Antibody Fv substitutions against the sulfurtransferase GlpE

The antibody Fv described here covers a patch of loops and helices, with a little strand, on the thiosulfate sulfurtransferase GlpE from a Cellvibrionales bacterium. This surface mixes charged and polar side chains with aromatic and aliphatic ones. All structures are computer models, and every effect on binding is predicted from them, with nothing measured.

Target sequence: MTKLMRIDCETASEIYLQGGSQLIDIRDQESYLAGHIADAIHIDNSSLSQFIASAETSQPLLIYCYHGNSSQQAGEHFINQGFEQVYSVDGGFEQWQHSPPITKKPEA

Starting design: VH: EVQLVQSGPELKKPGASVKVSCKASGYSIADSVINWVRQAPGQGLEWMGWIDGGMDLTTYADDFKGRFVFSLDTSVSTAYLQISSLKAEDTAVYYCEREDPFYNWGQGTLVTVSS VL: DIQVTQSPSSLSASVGDRVTITCITSTDISNLLNWYQQKPGKVPKLLISGASTLVPGVPSRFSGSGSGTDFTLTISSLQPEDVATYYCLQYWDSPLTFGQGTKVEIK

Numbering runs sequentially along each chain and follows no antibody scheme. Binder residues are marked heavy or light, and residues without either word belong to the target. Each mutant is made from the best design so far and compared with it.

Heavy Met55Leu is predicted to leave binding about the same. In the starting design this CDR-H2 methionine lies against a hydrophobic group of target residues, Ile26, Leu48, Ala74 and Phe78. Leucine keeps those contacts except the one with Phe78, which suggests that a shorter, branched nonpolar side chain can do much the same job. The methionine stays.

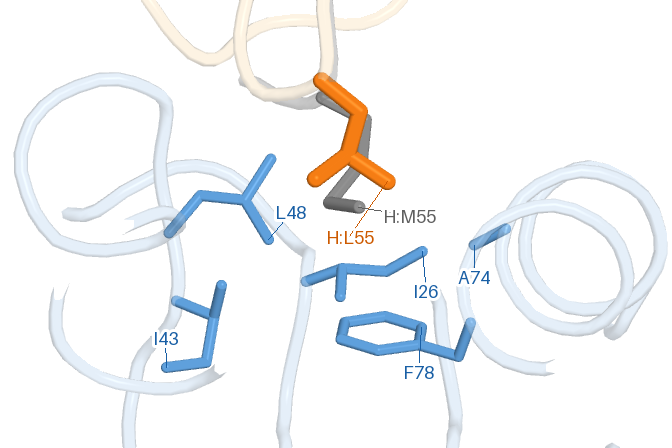
Heavy Met55Leu, with the old side chain in gray, the new one in orange, and target Ile26, Ile43, Leu48, Ala74 and Phe78 in blue. The close-ups each come from a single predicted structure, whose polar contacts are dashed; the description keeps to bonds found in a majority of the models.

One residue earlier, heavy Gly54Leu is predicted to boost binding. Glycine offers only a hydrogen bond between its backbone and that of Asn45, whereas leucine rests against Ile26, Asp44 and Asn45. Nearby, heavy Met55 picks up His77, heavy Asp31 moves its hydrogen bond from the backbone of Gln29 to that of Asn45, and heavy Ser28 loses its bond to Glu30. The gain probably comes from covering surface that glycine cannot reach. The leucine is carried forward.

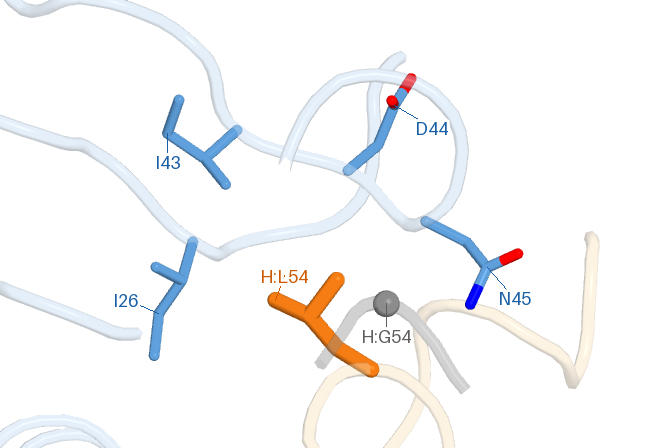
Heavy Gly54Leu beside target Ile26, Ile43, Asp44 and Asn45.

Heavy Met55Leu + light Trp92Tyr makes no appreciable difference to predicted binding. The leucine keeps Ala74 and His77 while trading Leu48 for Gln73. In CDR-L3, tyrosine preserves the tryptophan's backbone hydrogen bond and packing with Arg6, but the smaller ring no longer reaches Asp90. These conservative substitutions seem tolerated together, and neither is kept.

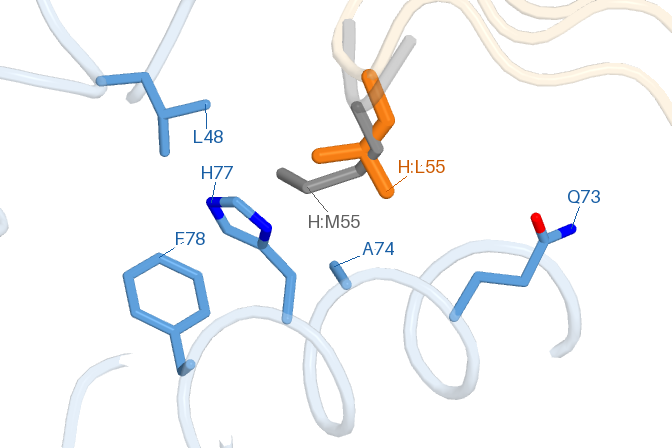
Heavy Met55Leu among target Leu48, Gln73, Ala74, His77 and Phe78.

Heavy Asp52Asn + heavy Arg98Ser is predicted to diminish binding. The CDR-H2 aspartate only grazes Ser70, and the asparagine replacing it forms a hydrogen bond with Gln73. In CDR-H3, the arginine's salt bridge to Asp28 disappears, and serine finds no lasting partner. Losing that charge pair is a plausible cause, although the mutant does not separate the two substitutions. Both are dropped.

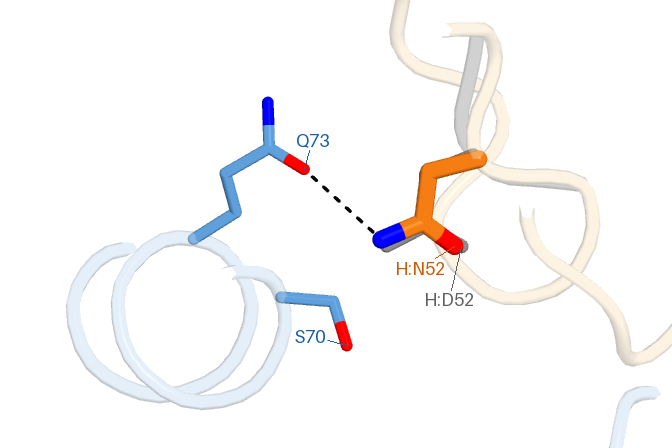
Heavy Asp52Asn near target Ser70 and Gln73.

Heavy Pro101Glu + light Leu32Gln is predicted to boost binding. The CDR-H3 proline hardly meets His67, but in the mutant the backbones of heavy Glu101 and heavy Asp100 both hydrogen-bond to it, while heavy Glu99 switches its bond from His67 to Ser70. In CDR-L1, the leucine's packing against Gly91 and Gln95 gives way to glancing contacts. Removing proline frees a backbone NH and may let the loop settle around His67, though neither substitution can be credited alone. Both join the best design so far.

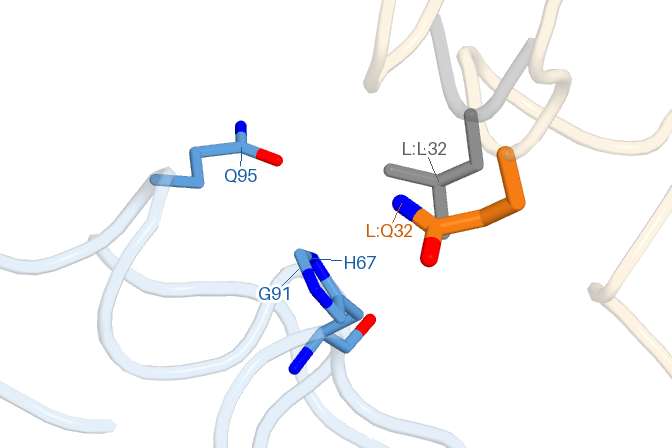
Light Leu32Gln with target His67, Gly91 and Gln95.

In CDR-H1, heavy Asp31Leu is predicted to diminish binding. The aspartate sits close to the like-charged Asp44, so a neutral replacement might look attractive. However, it also hydrogen-bonds to the backbone of Asn45. Leucine still lies against Asp44 and Asn45 but cannot make that bond, and heavy Glu99 loses contact with Tyr66. These losses apparently outweigh any relief from repulsion, and the aspartate remains.

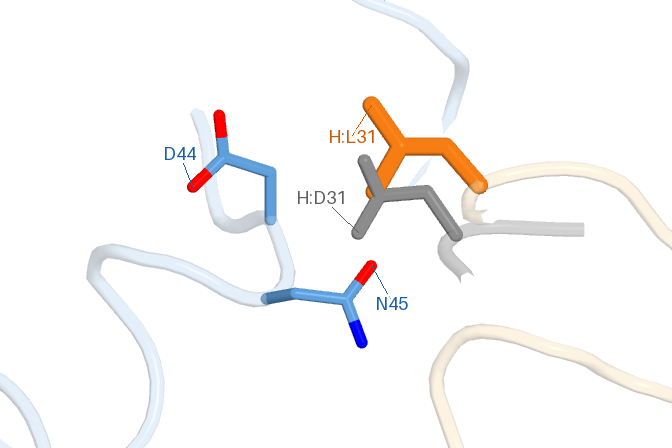
Heavy Asp31Leu next to target Asp44 and Asn45.

Heavy Asp100Glu is predicted to diminish binding too. Either side chain lies against Tyr66, but with glutamate the backbone hydrogen bonds from heavy positions 100 and 101 to His67 vanish. Heavy Glu99 also lets go of Tyr66 and Ser70, while heavy Phe102 gains a contact with His67. The charge is unchanged, so the likely trouble is that an extra methylene disturbs the fit of CDR-H3. The substitution is discarded.

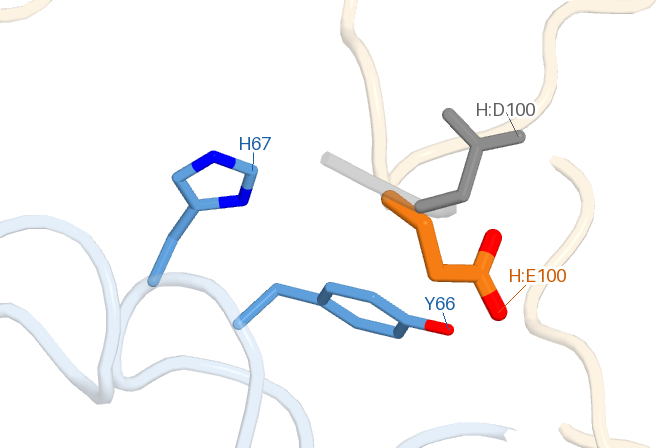
Heavy Asp100Glu alongside target Tyr66 and His67.

Heavy Asp31Leu + heavy Val33Thr is predicted to diminish binding sharply. The leucine, now against Asp28 and Asp44, again lacks the hydrogen bond to the Asn45 backbone. Valine only brushes Ser70 and Gln73, and threonine only Ser70. In CDR-H3, heavy Glu99 leaves Tyr66 and Ser70 for His67, and heavy Glu101 loses its bond to His67. The drop exceeds that for the leucine alone, suggesting that threonine adds a cost in this pairing, perhaps by unsettling CDR-H3. Neither is retained.

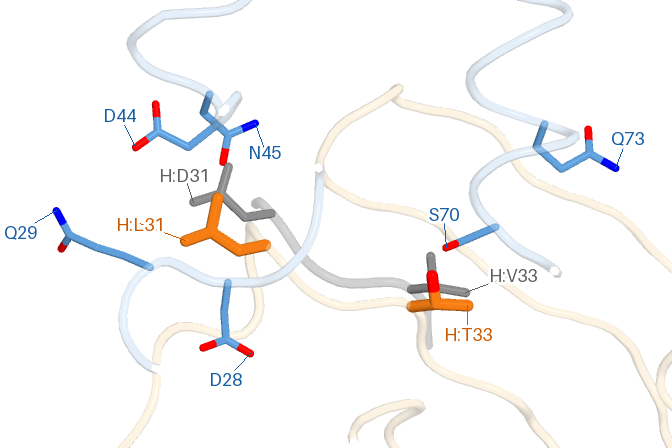
Heavy Asp31Leu + heavy Val33Thr with target Asp28, Gln29, Asp44, Asn45, Ser70 and Gln73.

With heavy Asp52Thr, predicted binding is essentially unchanged. By this stage the aspartate hydrogen-bonds to Gln73, whereas threonine makes no consistent contact. Neighbors rearrange: heavy Met55 gains Phe78 and a backbone hydrogen bond to Asn45, while heavy Asp31 and heavy Glu99 lose their bonds to Asn45 and Ser70, respectively. Gains and losses may roughly cancel. The design keeps its aspartate.

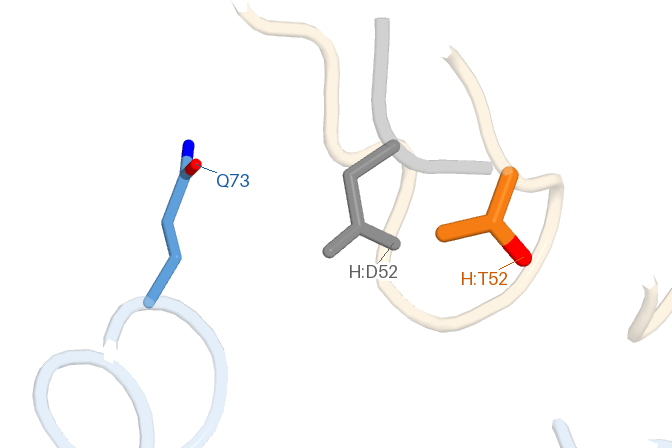
Heavy Asp52Thr and target Gln73.

Heavy Glu99Lys, a charge reversal, is predicted to diminish binding greatly. Glutamate rests against Tyr66 and hydrogen-bonds to Ser70, and lysine exchanges both for a hydrogen bond to Asn69. His67 also loses its bond with heavy Glu101 and its packing with heavy Tyr103. The longer, positive side chain seems a poor match for this target loop, disrupting its neighbors' contacts as well. Glutamate stays.

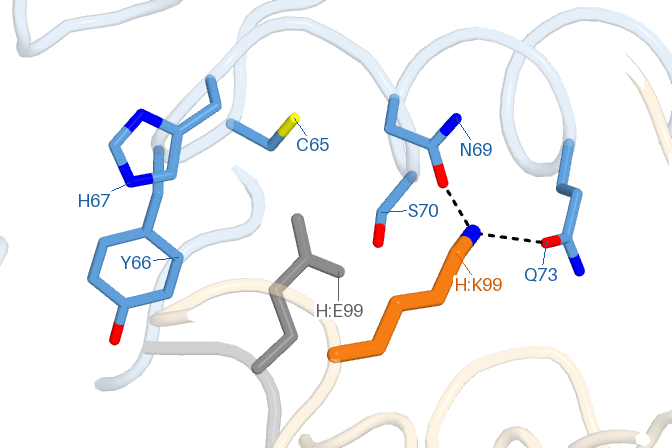
Heavy Glu99Lys facing target Cys65, Tyr66, His67, Asn69, Ser70 and Gln73.

Heavy Val33Asp + light Leu96Thr is also predicted to diminish binding by a wide margin. The new aspartate hydrogen-bonds to Ser70, while heavy Glu99 loses both Ser70 and Tyr66. In CDR-L3, leucine and threonine alike just skim Asn69. A second carboxylate near Ser70 may compete with heavy Glu99 and repel it, but a cost from the light substitution cannot be excluded. The pair is set aside.

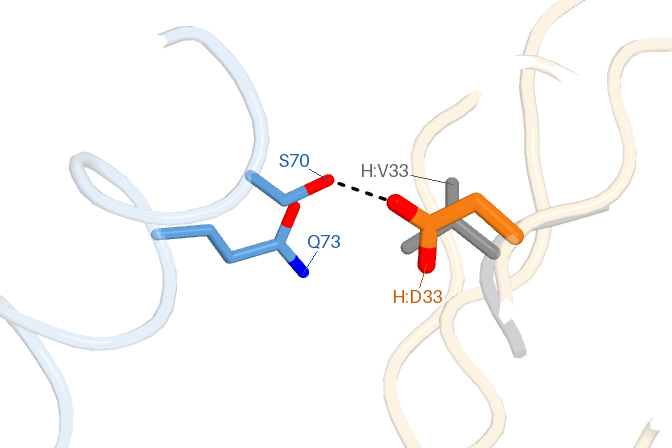
Heavy Val33Asp close to target Ser70 and Gln73.

Together, light Asn31Ser + light Ser49Met are predicted to boost binding. The CDR-L1 asparagine's hydrogen bond to Gln95 dwindles to a faint contact with serine. At the framework position, a hydrogen bond to Glu94 is replaced by methionine packing against the same residue. Polar groups can bond to water instead, so these hydrogen bonds may be worth less than the added packing, though each substitution's share is unknown. Both are carried forward.

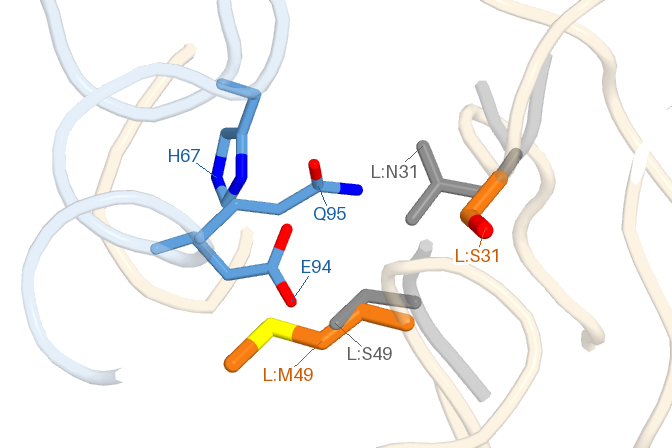
Light Asn31Ser + light Ser49Met with target His67, Glu94 and Gln95.

Heavy Leu54Asn is predicted to diminish binding markedly. Asparagine hydrogen-bonds to the backbones of Ile26, Ile43 and Asn45 and still touches Asp44, but it gives up the leucine's packing against Ile26 and Asn45. Heavy Asp31 also loses its bond to Asn45 and comes near the like-charged Asp28. Since leucine outperforms both glycine and the similarly sized asparagine, this site appears to value nonpolar bulk over extra hydrogen bonds. Leucine is retained.

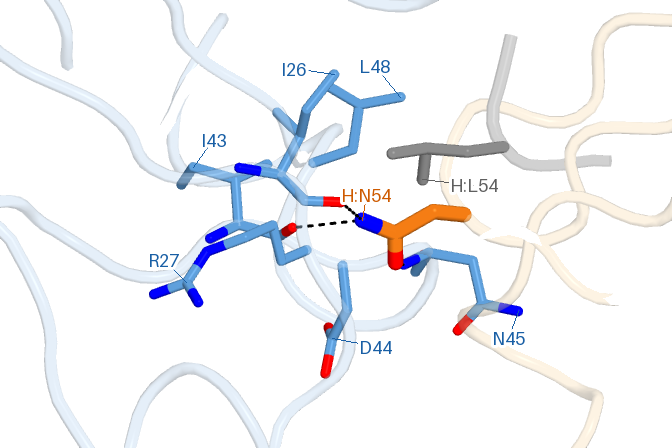
Heavy Leu54Asn surrounded by target Ile26, Arg27, Ile43, Asp44, Asn45 and Leu48.

Next door, heavy Met55Ser is predicted to diminish binding steeply. Methionine lies across Leu48, Ala74 and His77, whereas serine manages only a slight touch on Gln73. Hydrogen bonds elsewhere to His67, Gln72 and Gln73 are lost too, although heavy Leu54 gains contacts. A small polar residue presumably leaves bare the patch that methionine or leucine can cover. The mutant is not adopted.

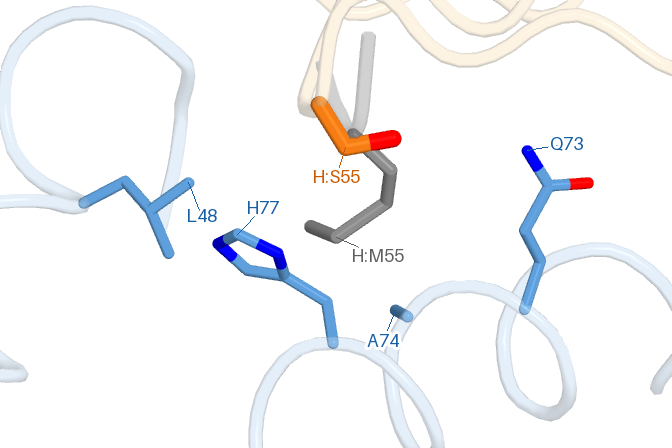
Heavy Met55Ser opposite target Leu48, Gln73, Ala74 and His77.

Heavy Tyr103Ser + light Met49Leu is predicted to diminish binding substantially. The CDR-H3 tyrosine leans on His67, and serine has no stable contact with the target. The light leucine keeps the methionine's contact with Glu94 and adds His67, and heavy Arg98 regains a salt bridge to Asp28. Loss of the aromatic ring is therefore the more obvious suspect, but it is not tested alone. Neither substitution is kept.

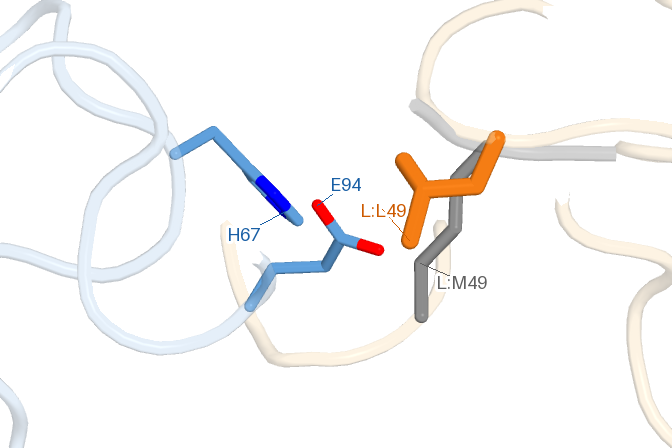
Light Met49Leu beside target His67 and Glu94.

Heavy Met55Asp is predicted to diminish binding severely. Packing against Leu48, Ala74 and His77 gives way to marginal contacts with Asn45, Leu48 and Gln73, and heavy Asp52 loses its bond to Gln73. Like serine, aspartate seems unable to cover this largely nonpolar patch, and its charge is probably costly to bury there. Methionine remains.

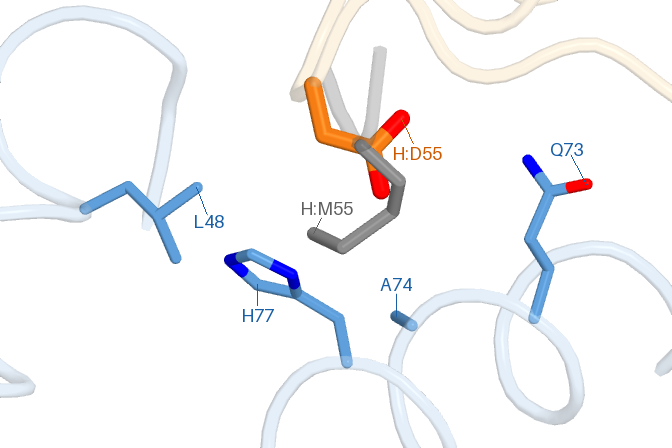
Heavy Met55Asp with target Leu48, Gln73, Ala74 and His77.

The best design overall carries heavy Gly54Leu + heavy Pro101Glu + light Asn31Ser + light Leu32Gln + light Ser49Met. This combination is predicted to boost binding greatly over the starting design, and its interface is modelled with confidence.

Final design: VH: EVQLVQSGPELKKPGASVKVSCKASGYSIADSVINWVRQAPGQGLEWMGWIDGLMDLTTYADDFKGRFVFSLDTSVSTAYLQISSLKAEDTAVYYCEREDEFYNWGQGTLVTVSS VL: DIQVTQSPSSLSASVGDRVTITCITSTDISSQLNWYQQKPGKVPKLLIMGASTLVPGVPSRFSGSGSGTDFTLTISSLQPEDVATYYCLQYWDSPLTFGQGTKVEIK

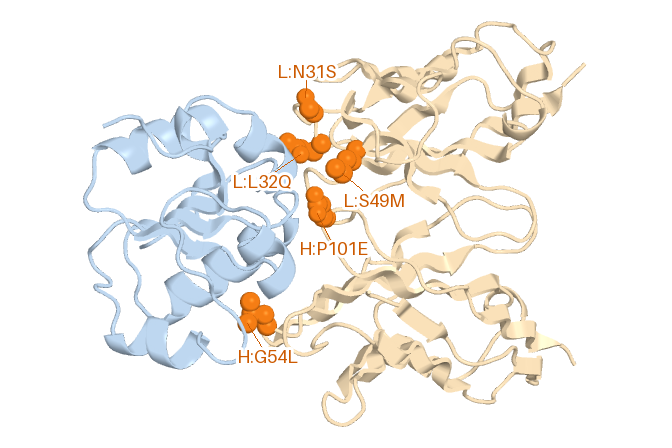
The whole final complex, with the target in pale blue, the binder in pale orange and side chains that differ from the start as orange spheres.

Against this face of GlpE, the predictions favor two sizeable nonpolar side chains in CDR-H2: leucine at heavy 54 against Ile26, Asp44 and Asn45, and methionine or leucine at heavy 55 on the patch around Ala74. They also favor a CDR-H3 that fits closely around Tyr66 and His67, with glutamate at heavy 99, aspartate at heavy 100, and backbone hydrogen bonds from heavy 100 and 101. Heavy 31 does better as a hydrogen-bonding aspartate than as leucine, while heavy 52 accepts aspartate or threonine.

Support for valine at heavy 33, glutamate at heavy 101, tyrosine at heavy 103, serine at light 31, glutamine at light 32 and methionine at light 49 comes only from paired substitutions. CDR-L3 completes the modelled interface, with light Tyr91 on His67, an aromatic residue at light 92 on Arg6, and light Asp93 in a salt bridge to that arginine, although light 91 and 93 are never varied. The predictions argue against small polar residues at heavy 54 or 55, lysine at heavy 99, a longer acid at heavy 100, and new hydrogen bonds bought at the expense of nonpolar packing or the fit of CDR-H3.